# Side-chain swaps in a minibinder against an MpsC domain protein

The target was an MpsC domain-containing protein from Bacillales, annotated as part of a Na+-translocating membrane potential-generating system. Its binding site was mostly helical, with hydrophobic side chains set among charged residues and short loops.

Target sequence: MAKNLEHQFSMLVREIRKEYVGNGPKEITTKFIGSWAVSEMRGNLTNVEKFMITSAQGEDMVHETRTRFVKEIYKKPEVQLKFENLMDARVIRLFSDINIKEDIAMTVFVFDRPIEGKQGKQL

Starting binder, 92 residues: GLTKEEKEFLEGLEDESPESKEPPKKFLIKEGLEHVKNNDNISEIKYFIYMIVYILERLEGLPDDEVEELKDKLDEMDSKEEYDEFLKELKN

In silico complex, binder last:
């Protein structure tokens, strides 16, 4: 098994999205840059959301509601603890957005210390 | 108050139901109840109901504390029966 912490981070993001939204992204990649963990996700939309975005204004509603919901997920103490245990660092800020037409979401987790090059724990 | 974009979205919902002049709230709850009936993914149902609550917040101008109370109730639920009852109560 790879010791790649970026991969472990992606798997945690997928797990959280599946738990709270009902499905995880079809594809996810995470890169650590300085104190940032940048996750790019593709294939996020649920069947309900896909239906809603066929209407004239549904895109804007899905964009706003999903963005609010996702940010609220990451504010939950039990979710923060999982990320903090994985990274041995605190999340101090979060940015998240989705391009509805391309179904590409980006979430940036900002940590309280540099994480670039960080390796997963060996056991 | 509703923004221009929110107003247009609600009007789009009515356009997708051209034979109905049903109020947007009743339409959303009806769609929610059908989703509860037809979907086996409990987390997906719960997420859809959160979306309904957010849409209704904007449509009816619900106070923040009322929205938080609804979300707190929803957080404690994990069954179709509870979601069905939640949506029926929300109708009033």
């Amino acid at each position: 098994m790879a010791k790649n912490l970026e991969h472990q981070f992606s798997m945690l993001v997928r797990e959280i999205r599946k738990e709270y939204v009902g499905n995880g992204p079809k594809e996810i990649t995470t890169k650590f840059i300085g104190s940032w963990a940048v996750s790019e996700m593709r294939g996020n939309l649920t069947n309900v959301e896909k239906f809603m975005i066929t209407s004239a204004q549904g895109e804007d509603m899905v964009h706003e509601t999903r963005t609010r919901f996702v940010k609220e997920i990451y504010k939950k103490p039990e979710v923060q603890l999982k990320f903090e245990n994985l990274m041995d660092a605190r999340v101090i800020r979060l940015f998240s957005d989705i391009n509805i037409k391309e179904d590409i979401a980006m979430t940036v987790f900002v940590f309280d210390r540099p994480i670039e090059g960080k390796q997963g724990k060996q056991l | 108050g509703l923004t221009k974009e929110e107003k247009e979205f609600l009007e789009g919902l009515e356009d997708e139901s051209p034979e109905s002049k049903e109020p947007p709230k009743k339409f959303l709850i009806k769609e929610g109840l059908e989703h509860v009936k037809n979907n086996d993914n409990i987390s997906e149902i719960k997420y859809f109901i959160y979306m309904i609550v957010y849409i209704l917040e904007r449509l009816e101008g619900l106070p923040d504390d009322e929205v938080e109370e609804l979300k707190d109730k929803l957080d404690e639920m994990d069954s179709k029966e509870e979601y069905d009852e939640f949506l029926k109560e929300l109708k009033n």

All structures and binding effects here were model predictions, and experiments might disagree.

The binder initially engaged mainly through helix 3, which lay against target V48, M52, M61 and F69 and formed salt bridges with target E64 and R68. Each mutant was built from, and compared with, the best design so far, called the parent.

## L2→K and S43→R

Binder L2, in a loop, had no stable target contact, while S43 in helix 3 hydrogen-bonded to the backbone of target E19. The predicted change in binding was an increase, and this mutant became the parent. The binder shifted, with R43 resting against target E19 and K2 still free. Arginine may have suited that acidic neighbour, though neither swap was tested alone.

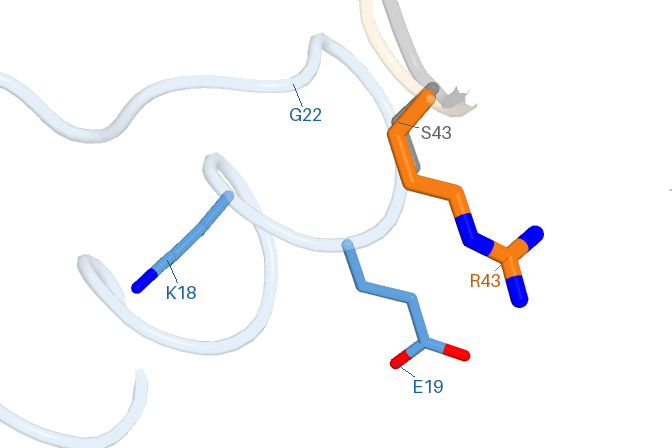
S43→R near target K18, E19 and G22, with the old side chain gray, the new one orange and target residues blue. Only one of the repeated predictions is pictured each time, with dashes for its possible hydrogen bonds; the text goes by what most predictions agree on, which may be fewer bonds.

## K2→H, E44→K and R58→A

Binder K2 was free; in helix 3, E44 touched target T46 and R58 formed salt bridges with target D60 and E64. These swaps seemed to hurt predicted binding badly. No reliable bound arrangement emerged. Removing the partner of two acidic residues was a plausible cause, as was reversing the charge at binder position 44.

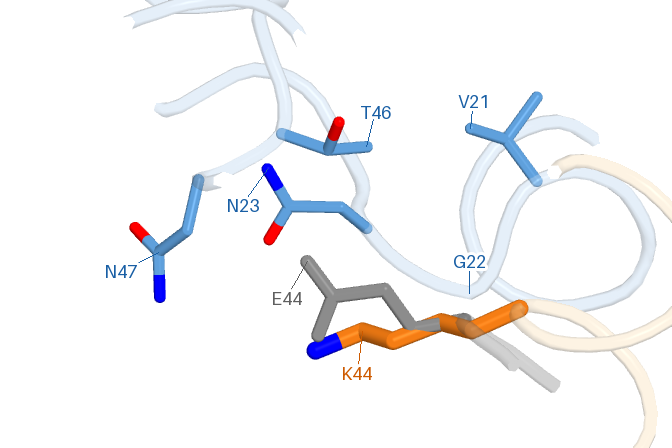
E44→K near target G22, N23 and T46.

## E31→L, F48→I and I55→V

Binder E31 in helix 2 had no lasting contact, while helix 3 residues F48 and I55 touched target V48 and M61, respectively. Modelled binding was improved, and all three swaps were carried forward.

In a shifted pose, binder L31 reached target V48, I48 met target T46 and V48, and V55 kept target M61. Binder L13 and F27 also settled against target F51. Together, the swaps probably let more hydrophobic surface be buried away from water.

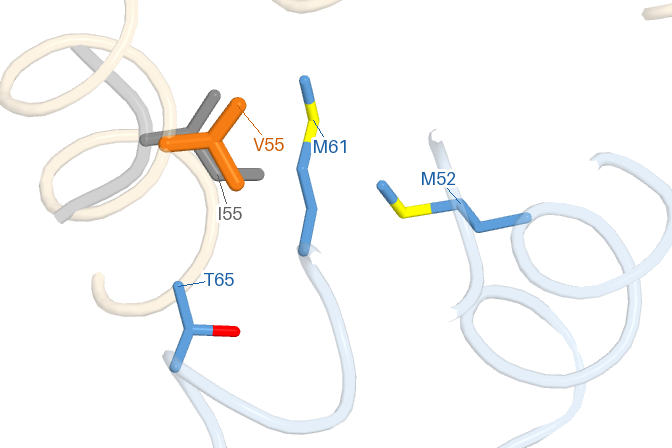
I55→V near target M52, M61 and T65.

## R43→W, Y54→D and R58→H

Binder R43 touched target E19, and R58 paired with target E64. Between them on helix 3, Y54 lay against target T65, R68 and F69 and hydrogen-bonded to target E72. Had the binder adopted these swaps, the expected result would have been a large loss of binding. The mutant could not be placed with confidence, perhaps because packing and charge pairing were disturbed together.

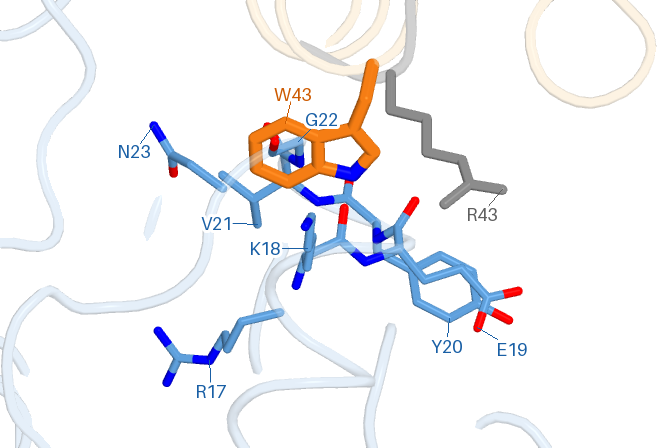
R43→W, overlaid on the parent's pose, near target K18, E19 and Y20.

## F27→V, E44→T and L59→M

Binder F27 (helix 2), E44 and L59 (helix 3) touched target F51, T46 and M61, respectively. The computed effect on binding was a steep decrease. V27 kept target F51, but T44 moved to target G22 and M59 disengaged. The hydrogen bond from binder loop residue N41 switched from the backbone of target G22 to that of E19, suggesting a less favourable seating.

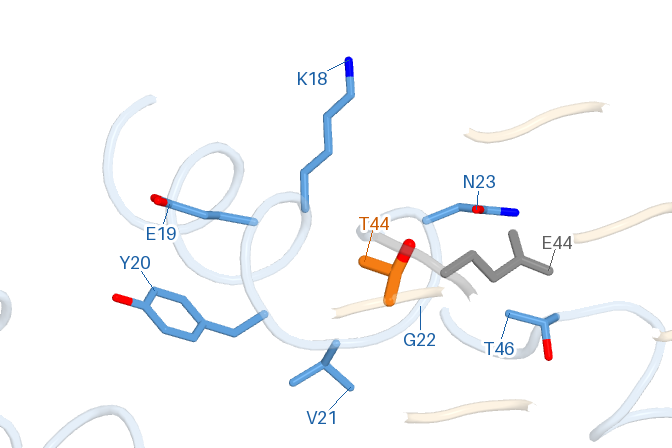
E44→T near target E19, G22 and T46.

## E44→P and M51→P

Binder E44 contacted target T46, and M51, midway along helix 3, contacted target E49 and M52. In the model, the pair seemed to damage binding severely. No dependable pose remained. Proline lacks the backbone hydrogen that helps hold a helix together, so two prolines may have distorted helix 3.

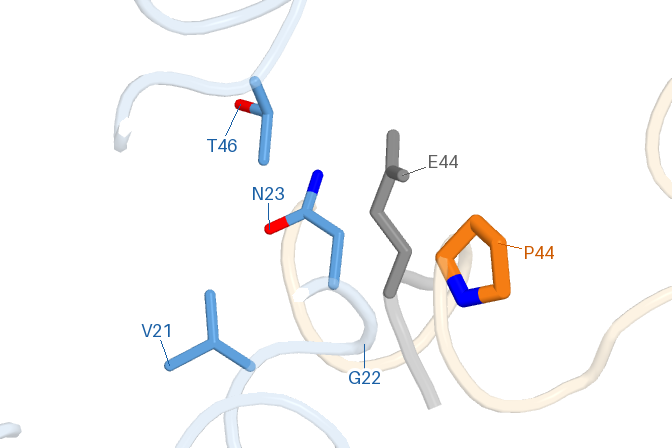
E44→P, overlaid on the parent's pose, near target G22, N23 and T46.

## Y50→M, Y54→W and K71→L

Binder Y50 in helix 3 touched target F69, and Y54 spanned target T65, R68, F69 and E72. Binder K71 in helix 4 paired with target E72 but sat near the like-charged target R68. Predicted binding was roughly preserved, and the parent stayed. M50 still touched target F69, W54 covered the old tyrosine's partners, and L71 made no contact. Retained packing probably cushioned the change.

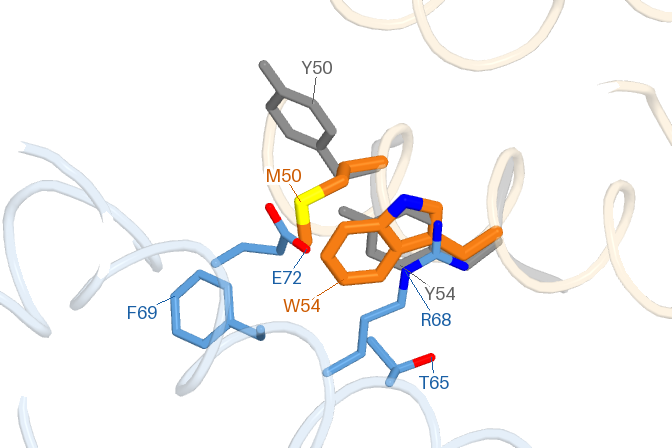
Y54→W and Y50→M near target T65, R68, F69 and E72.

## E44→L, Y54→V and E57→W

Binder E44 met target T46, Y54 covered the patch around target T65, and E57 in helix 3 formed a salt bridge with target R68. Taking on these swaps was expected to bring a major loss of binding. The pose became uncertain. Tryptophan could not replace the salt bridge, which may have contributed.

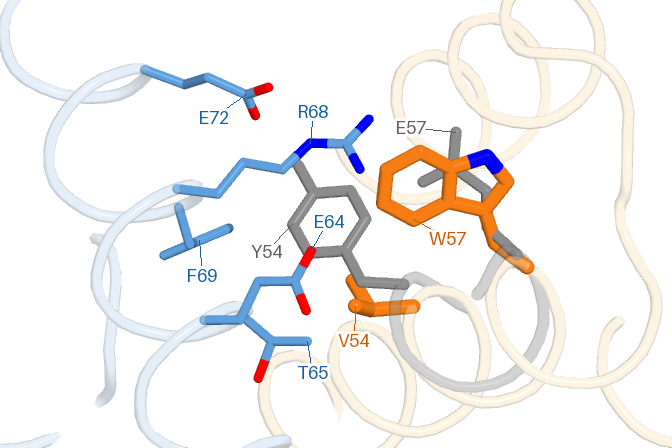
Y54→V and E57→W, overlaid on the parent's pose, near target T65, R68 and F69.

## K2→F, Y50→K and Y54→L

Binder K2 had no settled partner, while both tyrosines leaned on target F69, Y54 also reaching target T65, R68 and E72. The predicted change was a decrease in binding. F2 found target F51, but K50 only grazed target F69 and L54 kept just target T65. Leaving that F69 ring poorly covered probably outweighed the new contact.

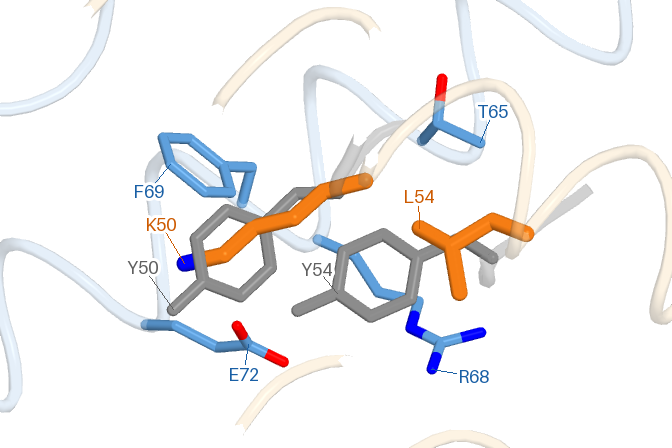
Y54→L and Y50→K near target T65, R68 and F69.

## K2→G and E57→I

Binder K2 was unengaged, and E57 paired with target R68. The swaps appeared to hurt computed binding greatly. Neither new residue held a target contact, and binder Y54 lost target F69. The missing salt bridge was the likelier cause, although the glycine could not be excluded.

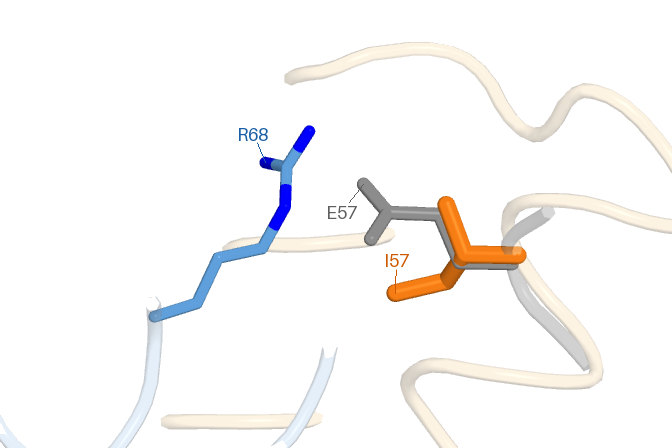
E57→I near target R68.

## L31→H and Y54→N

Binder L31 rested on target V48, and Y54 on target T65, R68 and F69. Modelled binding under these swaps was strongly impaired. No trustworthy pose was found. Polar histidine may have suited target V48 poorly, but this mutant could not separate the two effects.

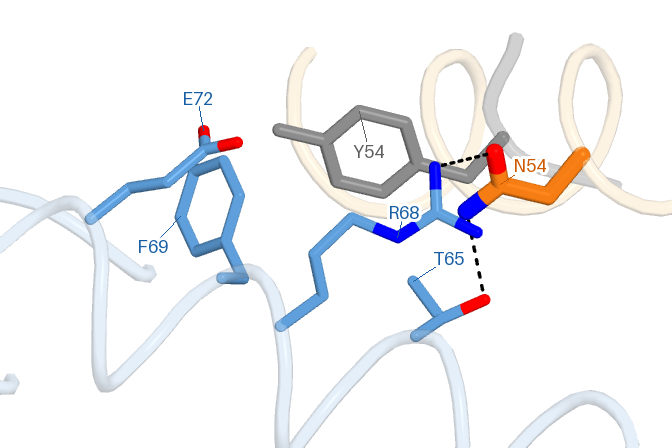
Y54→N near target T65, R68, F69 and E72.

## E14→S, L31→V and K71→I

Binder E14 in helix 1 had no persistent contact, L31 touched target V48, and K71 paired with target E72. With these swaps, the binder would have been expected to bind less well. S14 and I71 were unengaged, V31 scarcely reached target V48, and binder Y54 lost its hydrogen bond to target E72. Both the shorter reach and the lost polar contacts may have mattered.

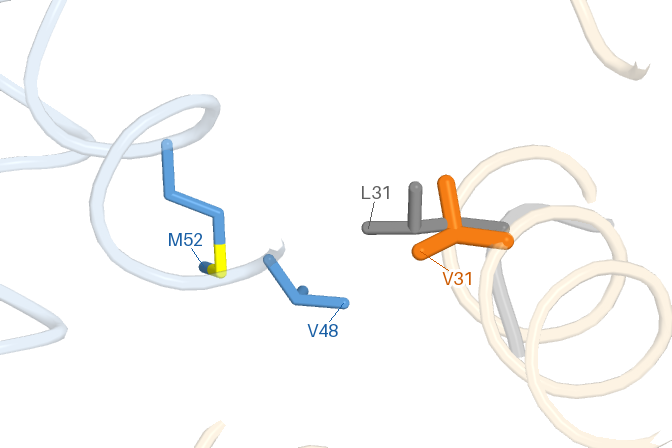
L31→V near target V48 and M52.

## E6→G, E44→D and K71→L

Binder E6 (helix 1), E44 and K71 contacted target N47, T46 and E72, respectively. Computed binding showed a large decrease, with no convincing pose. K71→L had been tolerated in an earlier combination, so suspicion fell on glycine loosening helix 1 or on aspartate, which kept glutamate's charge without its length.

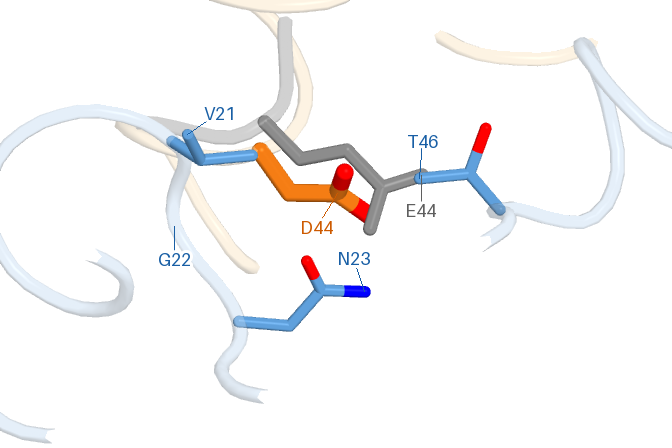
E44→D near target G22, N23 and T46.

## E44→F, Y47→L and E57→K

Binder E44 touched target T46, and E57 paired with target R68. Binder Y47 in helix 3 nestled among target V21, T46, E49 and F69, hydrogen-bonding to that glutamate. The trio seemed very harmful to predicted binding. Placement became unreliable, plausibly because leucine lacked the tyrosine's hydroxyl and lysine repelled target R68.

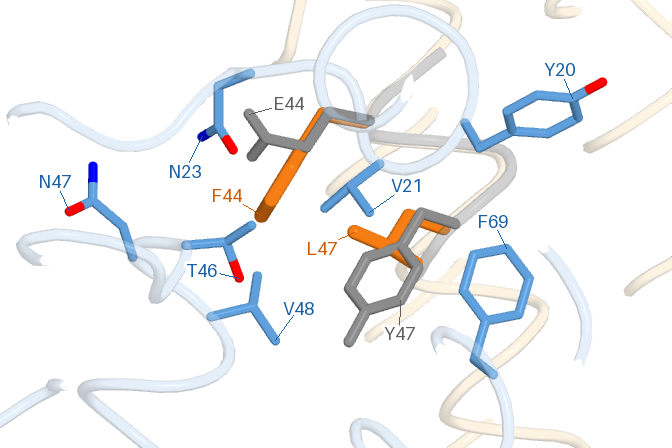
Y47→L and E44→F, overlaid on the parent's pose, near target V21, T46 and F69.

## M51→L, Y54→E and D64→E

Binder M51 touched target E49 and M52, Y54 covered the patch around target T65, and D64 in helix 4 was free. Predicted binding was severely impaired, and no clear pose emerged. Branched leucine may have fitted worse than flexible methionine, or a charge beside target F69 may have been costly.

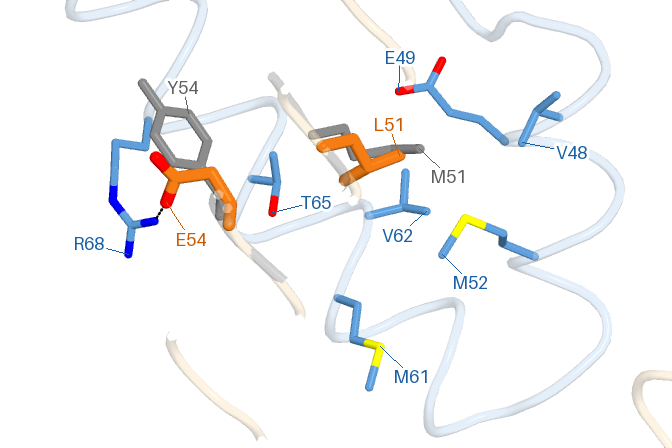
M51→L and Y54→E near target E49, M52, T65 and R68.

## S20→V, H35→E and Y54→N

In binder helix 2, S20 was free and H35 touched target V48; binder Y54 contacted target T65, R68, F69 and E72. Adopting these swaps was predicted to improve binding, and the mutant became the parent.

V20 remained free, E35 kept target V48, and N54 hydrogen-bonded to target T65 and R68. Binder K2, E6 and F9 gained contacts with target T54, F51 and M52, respectively, while a few contacts elsewhere lapsed. Hydrogen bonds and new packing may have compensated for the missing ring. Y54→N had fared badly alongside L31→H, so the accompanying swaps evidently mattered.

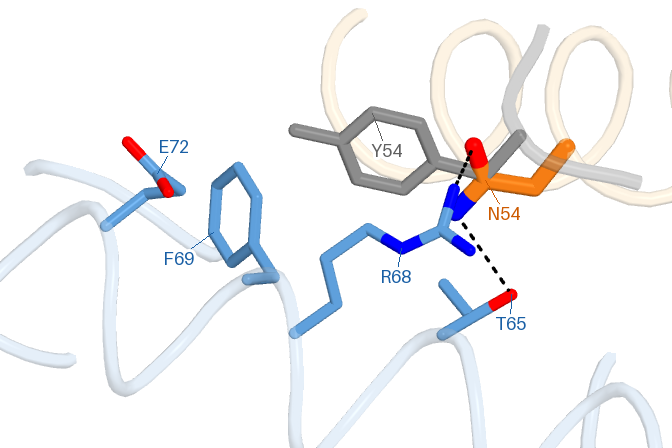
Y54→N beside target T65, R68, F69 and E72.

## Y50→K, K91→A and N92→Q

Binder Y50 lay against target T65 and F69, while K91 and N92 at the binder's C-terminus had no partners. The modelled change in binding was a sharp decrease. K50 only brushed target F69, and the terminal residues stayed free. As with the earlier lysine here, lost hydrophobic packing was the likeliest explanation, though the swap was not isolated.

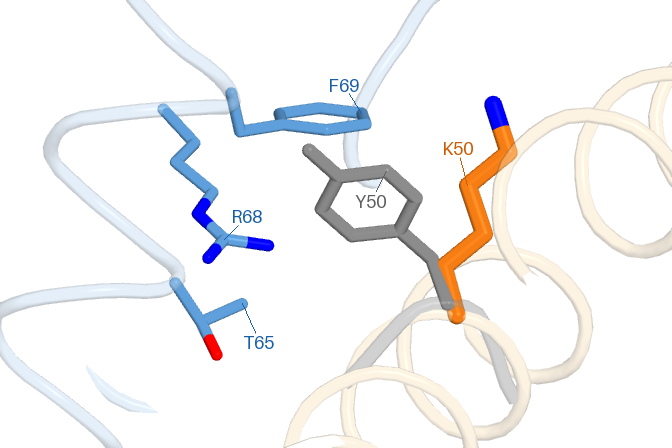
Y50→K near target T65, R68 and F69.

## L10→Y, E14→W and R43→K

In binder helix 1, L10 touched target F51 and S55, and E14 now hydrogen-bonded to target S55 and the backbone of target A56 and Q57. Binder R43 bonded to the backbone of target E19. The swaps seemed to weaken predicted binding drastically, leaving no credible pose. Bulky rings may have crowded helix 1 away from the target and broken its hydrogen bonds.

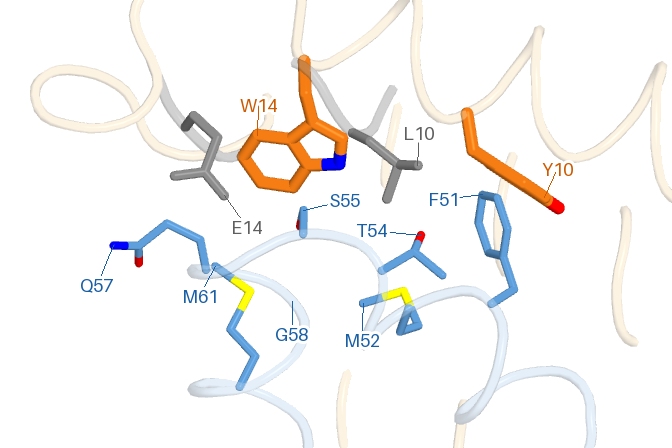
E14→W and L10→Y, overlaid on the parent's pose, near target F51, S55 and Q57.

## The resulting design

The best design carried L2→K, S20→V, E31→L, H35→E, S43→R, F48→I, Y54→N and I55→V. It had a confidently modelled interface and was predicted to bind far better than the start.

Final sequence: GKTKEEKEFLEGLEDESPEVKEPPKKFLIKLGLEEVKNNDNIREIKYIIYMIVNVLERLEGLPDDEVEELKDKLDEMDSKEEYDEFLKELKN

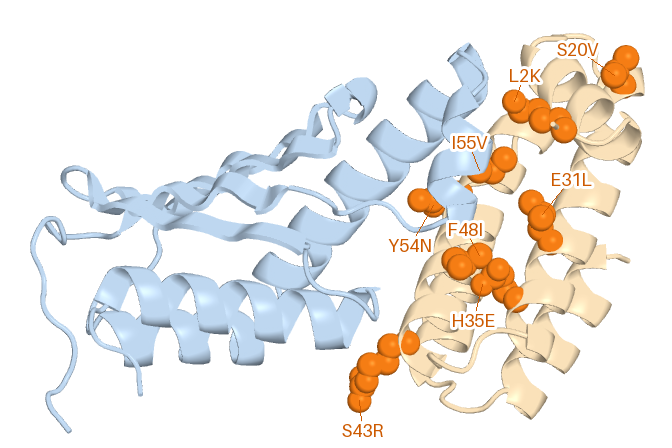
The final complex, with the target pale blue, the binder pale orange and side chains differing from the start as orange spheres.

## What the target wanted

The predictions favoured a hydrophobic face on binder helix 3. Y47 packed broadly and hydrogen-bonded to target E49 and R66, tyrosine or methionine at position 50 covered target F69, and I48, M51 and V55 met target V48, M52 and M61, respectively. Binder F9, L10, F27 and L31 extended this surface around target F51.

Polar residues framed that face. Binder E57 paired with target R68, and R58 with target D60 and E64, while binder E14, N41, R43 and E44 supplied hydrogen bonds. Binder position 54 accepted a large aromatic or, in suitable company, asparagine.

The predictions disfavoured binders with prolines in helix 3, lysine at 50, histidine or valine at 31, bulky rings at both 10 and 14, or any tested replacement of E44, E57 or R58. Because swaps always came in groups, each of these preferences remained an inference.